Biochemist: The target is the RNA-binding protein KhpA from Bacillota: MKEMIEVIAKALVTNPDAVTVTETVTERETVLTLHVDPADMGKVIGKQGRIAKAIRTVLKAKAIRDDVRVSLDIE

The starting binder is an antibody Fv, numbered sequentially along each chain: VH: QVQLVQSGAEMKKPGASVKVSCKASGYTFTSYDIHWVRQAPGQGLEWMGWINKGSGYTNYAQKFQDWVTMTRDTSINTAYMELRLRSDDTAVYYCARNANPITKVYLDDWGQGTLVTVSS VL: DIQMTQSPSFLSASVGDRVTITCRASQGIDDDLAWYQQKPGKAPKLLIYAADELERGVPSRFGGSGSGTEFTLTISSLQPEDFATYYCQQSDDYPVTFGPGTKVEIK

Computed backbone of the complex, before any changes:
């Protein structure tokens, strides 16, 4: 799932070298944190949050397939 | 102890603007997004928009697009909401922080609210 | 926009009663639902997040359940300090939207 988020984010941003994804496992869920260059924040969030929602939707579909709980944070 | 302290009540006329401040303490300001929510007298809660913790990227509810501007000053841990007022904008305006990732919003700490009264 | 409804709009109950408040979303929102309590003249207070997770410091008499489009907030034994208005809130899609509120009065 990390790699999927990285590939998507690198395709959306102007500074792909700043893209990293970190994973924190809690009792309830896995939190994936996407880090981007601050100048690229709008490219991964999108107008009205639409890009971030699309990424979350793809992540949720993968999580259902793998029977795990995940959430996405963007910094 | 997390605290969000807002500026005091304002009385304004239609066509004026108001700028409400929200000073944060007790946590790392740049680690949590700030959301703004308003409540007209006797009415429910209405989400206005948010400002991203680090970048300052903003996202507004469509109803407030072109009317509201949200900013922050990370050097003094303060968020601002500026609204160009119409006659129906009388409400208590709250700032609140989002305790969870950007794609889930639950507002775990709220300011005390700022009453903005708009009268002709 | 995702529209949220609540029922009942008002309820009156005695101390010790079990109280149930229902929230419905106009489309599926998974478990992306929060519940807030608001007392007169005060800011809302987060009670429940992720539909069923109790926020730290919230009394265990409060509980949440549901997923998809239907959610409930339950107060297992109503206390005098529980008179308030209760709001549900979804965050599955922007704009974030709240239910219209349920006012709970204590007899």
């Amino acid at each position: 799932m990390k790699e999927m988020i990285e590939v998507i984010a690198k395709a959306l941003v102007t500074n792909p070298d700043a893209v990293t994804v970190t994973e924190t496992v809690t009792e309830r869920e896995t939190v994936l944190t996407l880090h981007v260059d601050p100048a690229d924040m709008g490219k991964v969030i999108g107008k009205q949050g639409r890009i971030a929602k699309a990424i979350r939707t793809v992540l949720k579909a993968k999580a259902i397939r793998d029977d795990v709980r995940v959430s996405l944070d963007i910094e | 102890q997390v605290q969000l302290v807002q500026s005091g009540a304002e009385m304004k006329k239609p066509g004026a603007s108001v700028k409400v401040s929200c000073k944060a303490s007790g946590y790392t300001f740049t680690s949590y997004d700030i959301h703004w929510v308003r409540q007209a007298p006797g009415q429910g809660l209405e989400w206005m928009g948010w400002i991203n913790k680090g970048s300052g990227y903003t996202n507004y509810a469509q109803k407030f697009q072109d009317w509201v501007t949200m900013t922050r000053d990370t050097s003094i841990n303060t968020a601002y909401m500026e609204l160009r007022l119409r006659s129906d904008d009388t409400a208590v305006y709250y700032c609140a922080r989002n305790a969870n990732p950007i794609t889930k919003v639950y507002l775990d700490d709220w300011g005390q609210g700022t009453l903005v009264t708009v009268s002709s | 926009d995702i529209q949220m409804t609540q029922s009942p709009s008002f309820l009156s109950a005695s101390v010790g009663d079990r109280v149930t408040i229902t929230c419905r979303a106009s489309q599926g929102i998974d478990d992306d639902l929060a519940w807030y309590q608001q007392k007169p003249g005060k800011a809302p207070k987060l009670l429940i997040y992720a539909a069923d997770e109790l926020e730290r410091g919230v009394p265990s008499r409060f509980g949440g359940s549901g997923s998809g489009t239907e959610f409930t907030l339950t107060i297992s034994s109503l206390q005098p300090e529980d008179f308030a208005t209760y709001y549900c809130q979804q965050s599955d899609d922007y704009p974030v939207t709240f239910g219209p509120g349920t006012k709970v009065e204590i007899k």

Where does it sit?

Structural biologist: The structures and binding outcomes here are all predictions, with no measurements behind them. In the model, VH covers a helical patch around target Met41 and Ile45 and reaches the strand from Leu72 to Glu75. VL presents acidic side chains to the target's basic Arg28, Lys53, Arg56, Lys60 and Arg69. Each mutant is built on and compared with the best design so far, the incumbent.

Biochemist: What happens with VH Trp50→Tyr and VL Asp52→Glu?

Structural biologist: The tryptophan, in CDR-H2, rests on target Ile45, while the aspartate, in CDR-L2, has no regular partner. The predicted effect is negative. No reliable pose emerges, so it is only a guess that the smaller ring covers Ile45 less well.

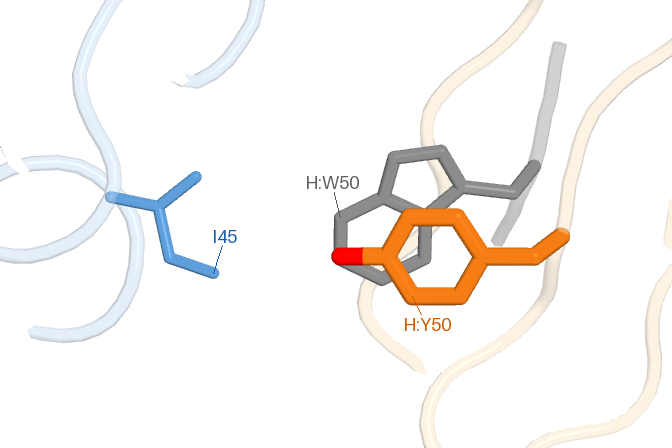
VH Trp50→Tyr beside target Ile45, with the old side chain gray, the new one orange and the target blue. Here and below, any dashes link polar atoms that lie close in one sampled model; the description keeps to bonds found in a majority of the models.

Biochemist: And VL Asp92→Tyr with Asp93→Lys?

Structural biologist: In CDR-L3, Asp92 forms salt bridges with target Arg56 and Lys60, and Asp93 pairs with target Lys53. These swaps are expected to hurt. The mutant's placement is uncertain, but removing acids and adding a lysine opposite a basic surface plausibly trades attraction for repulsion.

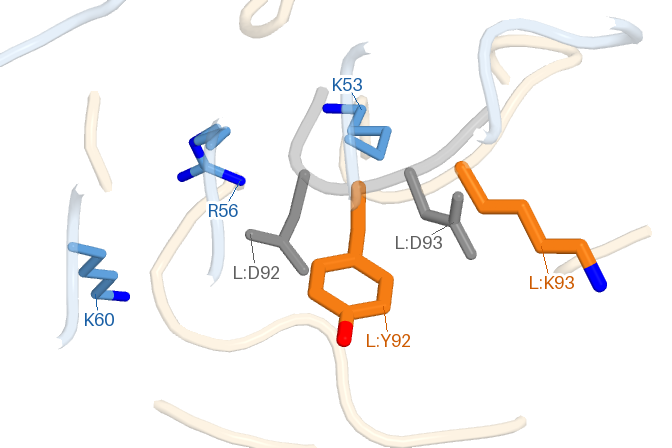
VL Asp92→Tyr and Asp93→Lys with target Lys53, Arg56 and Lys60.

Biochemist: What about VH Tyr57→Asn with VL Asp92→Ile?

Structural biologist: The CDR-H2 tyrosine lies across target Met41, Gly42 and Ile45 and hydrogen-bonds to the Gly46 backbone. The aspartate is the one bridging Arg56 and Lys60. The prediction is negative, with no dependable geometry. Losing either the ring or the charge could be responsible.

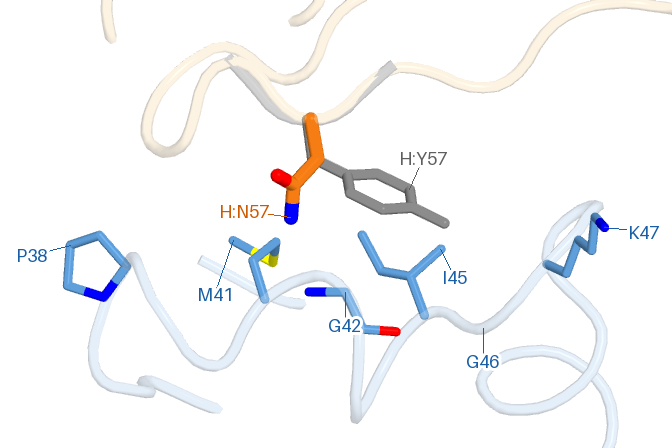
VH Tyr57→Asn, laid onto the earlier design's pose, with target Pro38, Met41, Gly42, Ile45, Gly46 and Lys47.

Biochemist: How about VH Asn52→Asp and VL Tyr94→Phe?

Structural biologist: The CDR-H2 asparagine touches target Met41, and the CDR-L3 tyrosine leans on target Gln48 and Gly49. This pair is expected to hurt, and its contacts cannot be read with confidence. A charge beside methionine may be unwelcome, or the missing hydroxyl may matter.

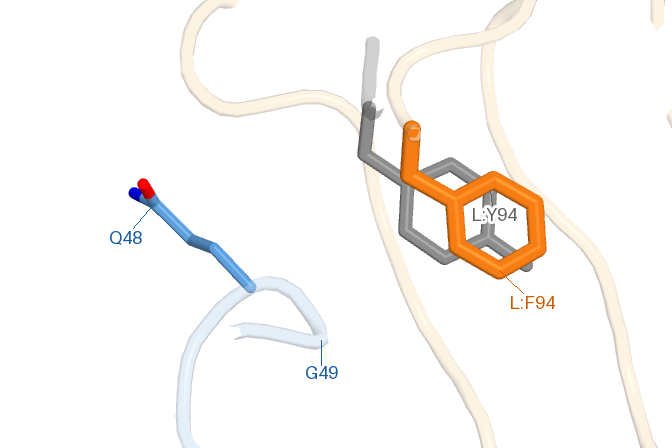
VL Tyr94→Phe beside target Gln48 and Gly49.

Biochemist: What does VH Tyr57→Lys do alone?

Structural biologist: It replaces the ring over target Met41, Gly42 and Ile45, along with the group bonding to Gly46. The predicted effect is negative, so the starting design remains the incumbent. The pose is unresolved, but a flexible, charged chain seems a poor substitute on this largely nonpolar patch.

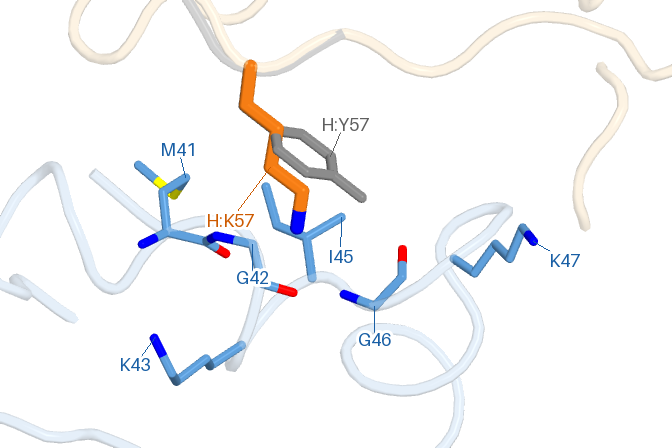
VH Tyr57→Lys, laid onto the earlier design's pose, with target Met41, Gly42, Lys43, Ile45, Gly46 and Lys47.

Biochemist: And VH Asn52→Gly?

Structural biologist: That removes the side chain touching target Met41. It is expected to help, and this mutant becomes the incumbent. Glycine makes no lasting contact. Elsewhere, VH Ile102 stops packing against target Asp73, and VH Lys104 comes near the like-charged target Arg69. None of that explains a gain, though glycine might let the loop settle differently.

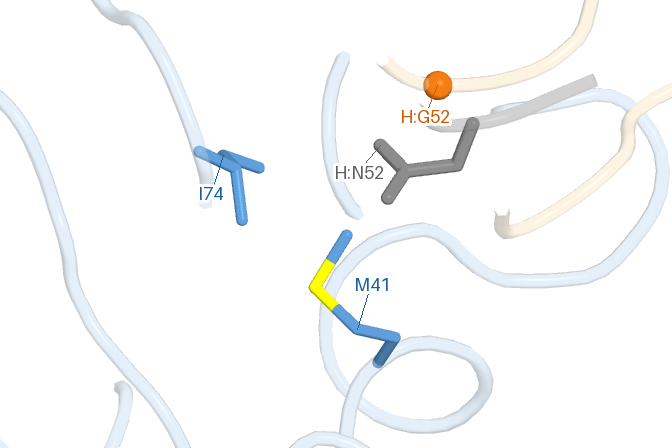
VH Asn52→Gly with target Met41 and Ile74.

Biochemist: On that background, what about VH Tyr57→Leu?

Structural biologist: The tyrosine still covers target Met41, Gly42 and Ile45. The predicted effect is strongly negative, and no trustworthy pose is found. Since leucine and lysine both fall short, I infer that the patch prefers a broad aromatic ring, and that hydrophobicity alone is insufficient.

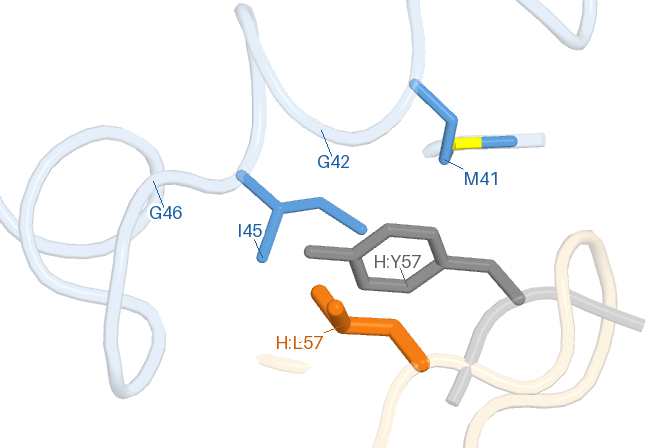
VH Tyr57→Leu with target Met41, Gly42, Ile45 and Gly46.

Biochemist: What of VH Lys104→Arg and Tyr106→Arg, in CDR-H3?

Structural biologist: The lysine pairs with target Glu29, touches Ser71 and sits near Arg69, while the tyrosine has no consistent target contact. The predicted effect is positive, and both swaps are kept. VH Arg104 retains the Glu29 bridge and stays near Arg69 but leaves Ser71. VH Arg106 finds no steady partner, and VH Ile102 loses touch with target Ile45. These contacts offer no clear reason, and neither swap can be credited alone.

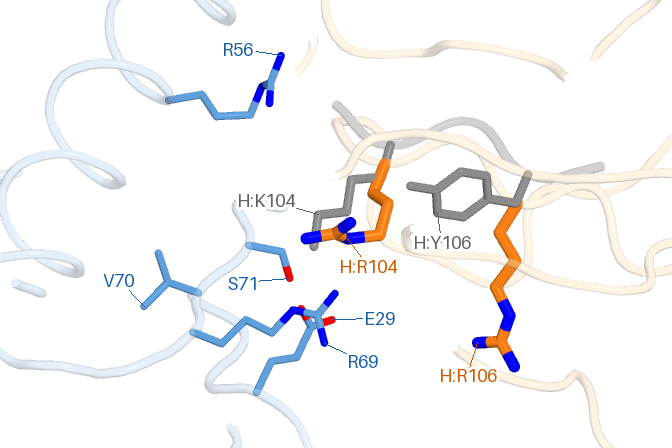
VH Lys104→Arg and Tyr106→Arg with target Glu29, Arg56, Arg69, Val70 and Ser71.

Biochemist: And VH Asn100→Arg?

Structural biologist: This CDR-H3 asparagine only grazes target Asp73. Predicted binding is essentially unchanged, so the incumbent stays. The arginine settles on no target residue, which may be why it adds nothing, although VL Asp52 gains a salt bridge to target Arg69.

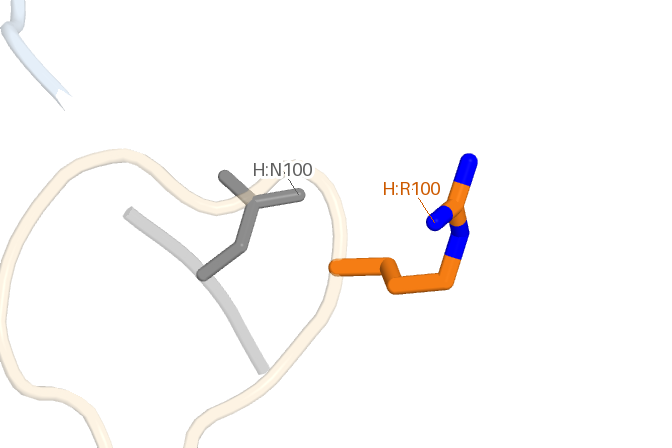
VH Asn100→Arg, with the old binder laid onto the new pose and no target residue close enough to draw.

Biochemist: How do VH Thr103→Gln and VL Asp30→Val fare?

Structural biologist: The CDR-H3 threonine nestles against target Arg56 and Leu72, hydrogen-bonding to the Leu72 backbone. The CDR-L1 aspartate pairs with target Lys60. Together the swaps are expected to hurt. Glutamine contacts target Ala52 and Arg56 but leaves Leu72, and valine touches Lys60 without a charge to offer. Backbone hydrogen bonds also disappear from VH Ile102 to target Asp73 and from VL Asp92 to target Lys53 and Arg56. New links from VH Arg104 to the target Val70 backbone and from VL Asp52 to target Arg69 apparently do not compensate.

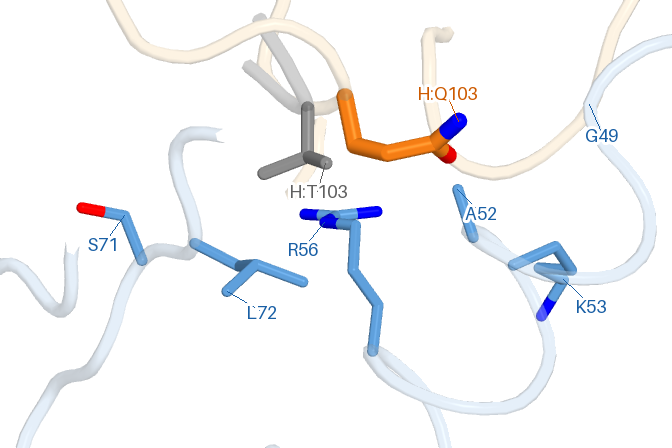
VH Thr103→Gln with target Gly49, Ala52, Lys53, Arg56, Ser71 and Leu72.

Biochemist: What about VL Asp31→Pro with Asp52→Glu?

Structural biologist: In the incumbent, Asp31 of CDR-L1 bridges to target Arg69, and VL Asp52 to target Arg28. The prediction comes out negative. Proline merely brushes Arg69, and glutamate holds no partner. VL Asp30 also loses its bridge to target Lys60, and VL Tyr94 leaves target Gln48. The lost charge pairs probably outweigh any relief from VH Arg104 no longer crowding Arg69.

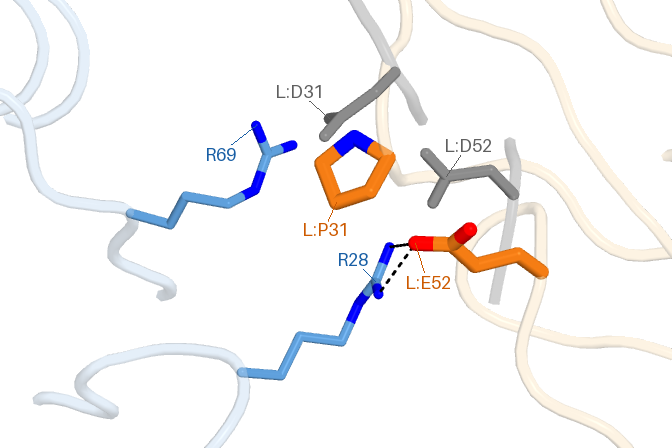
VL Asp31→Pro and Asp52→Glu with target Arg28 and Arg69.

Biochemist: And the reversal, VH Gly52→Asn?

Structural biologist: The glycine has no stable contact. The predicted effect is neutral, and glycine stays. Asparagine now hydrogen-bonds to the target Ile74 backbone, while VL Asp52 pairs with target Arg69. Glycine's earlier advantage therefore seems to depend on the surrounding sequence.

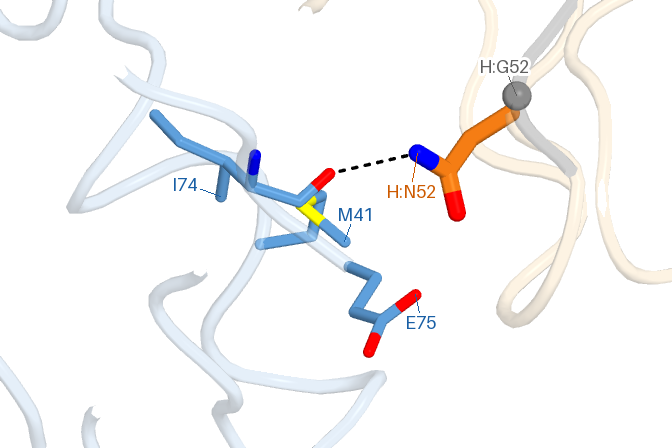
VH Gly52→Asn with target Met41, Ile74 and Glu75.

Biochemist: What comes of VH Ala99→Arg with Ile102→Leu?

Structural biologist: Both are in CDR-H3. The alanine has no regular partner, while the isoleucine rests on target Ile74 and bonds through its backbone to Asp73. The pair is expected neither to help nor to hurt, and is not kept. Arginine skims Asp73, and leucine contacts Leu72 and Ile74 without the hydrogen bond. VL Asp52 again reaches target Arg69, so gains and losses may cancel.

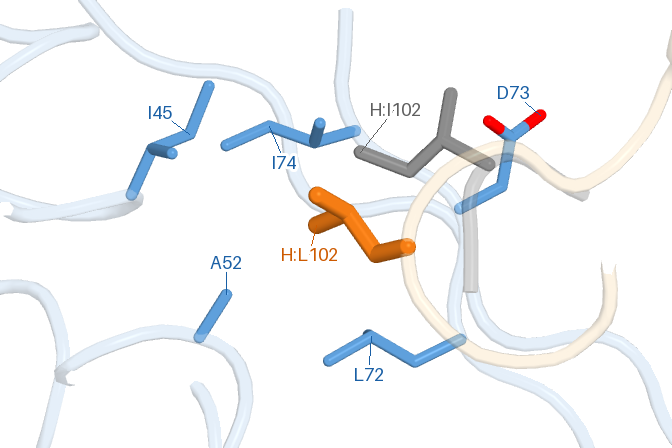
VH Ile102→Leu with target Ile45, Ala52, Leu72, Asp73 and Ile74.

Biochemist: And VH Ile102→Leu with VL Tyr94→Leu?

Structural biologist: The isoleucine meets target Asp73 and Ile74, and the tyrosine meets Gln48 and Gly49. Little changes in predicted binding, so the incumbent stands. VH Leu102 has no persistent contact here, VL Leu94 keeps only Gln48, and VH Trp50 comes off target Ile45. The bridge from VL Asp52 to target Arg69 appears again, but the contacts do not really explain why those losses are tolerated.

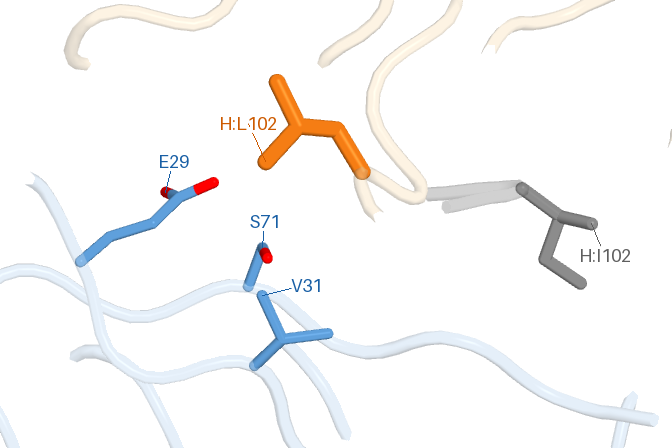
VH Ile102→Leu, with the old binder laid onto the new pose, and target Glu29, Val31 and Ser71.

Biochemist: What about VH Asn100→Arg with VL Glu53→Val?

Structural biologist: The asparagine lightly touches target Asp73. The CDR-L2 glutamate lies against target Arg28 and forms salt bridges with it and Arg69. The predicted effect is positive, making this mutant the incumbent. VH Arg100 now presses on Asp73 and pairs with both Asp73 and Glu75, while valine keeps the Arg28 packing without the bridges. VH Lys53 trades its Asp73 bridge for a hydrogen bond to the target Ile74 backbone, and VH Thr103 adds contact with Ile74 and a hydrogen bond to target Arg56. Because the arginine alone is neutral, valine may permit a shift that lets it engage, though no mutant tests valine alone.

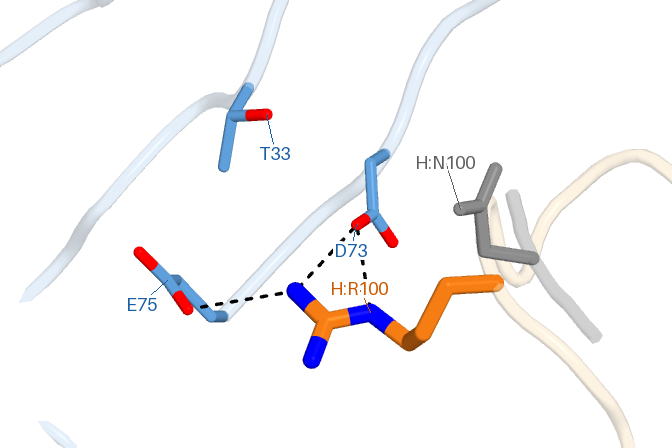
VH Asn100→Arg with target Thr33, Asp73 and Glu75.

Biochemist: Which design is best overall?

Structural biologist: That one, carrying VH Asn52→Gly, Asn100→Arg, Lys104→Arg and Tyr106→Arg, plus VL Glu53→Val. It is predicted to bind far better than the start, with moderate confidence in the modelled interface.

Its sequence is: VH: QVQLVQSGAEMKKPGASVKVSCKASGYTFTSYDIHWVRQAPGQGLEWMGWIGKGSGYTNYAQKFQDWVTMTRDTSINTAYMELRLRSDDTAVYYCARNARPITRVRLDDWGQGTLVTVSS VL: DIQMTQSPSFLSASVGDRVTITCRASQGIDDDLAWYQQKPGKAPKLLIYAADVLERGVPSRFGGSGSGTEFTLTISSLQPEDFATYYCQQSDDYPVTFGPGTKVEIK

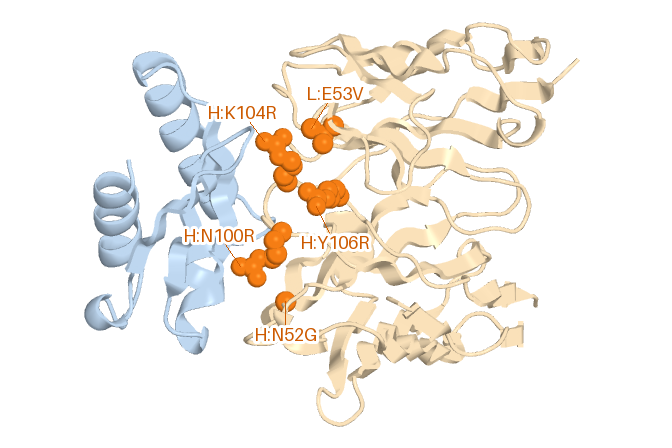
The whole final complex, with the target pale blue, the binder pale orange and side chains that differ from the start as orange spheres.

Biochemist: So what does this target want from a binder?

Structural biologist: The predictions favor aromatic cover for the patch around target Met41 and Ile45, most clearly from VH Tyr57 and probably from VH Trp50. Along the target strand at Leu72 to Ile74, they favor a compact hydrogen-bonding residue such as VH Thr103, with isoleucine or leucine tolerated at VH 102.

They also favor matching charges region by region. VL Asp30, Asp32 and Asp92 face the target's basic Lys53, Arg56 and Lys60, and VL Asp31 meets target Arg69. VH Arg104 answers target Glu29, while VH Arg100 reaches target Asp73 and Glu75 when accompanied by VL Val53.

They argue against replacing VH Tyr57 with a nonaromatic side chain. Less certainly, since those swaps come in pairs, they discourage lengthening VH Thr103 or stripping acids from CDR-L1 and CDR-L3.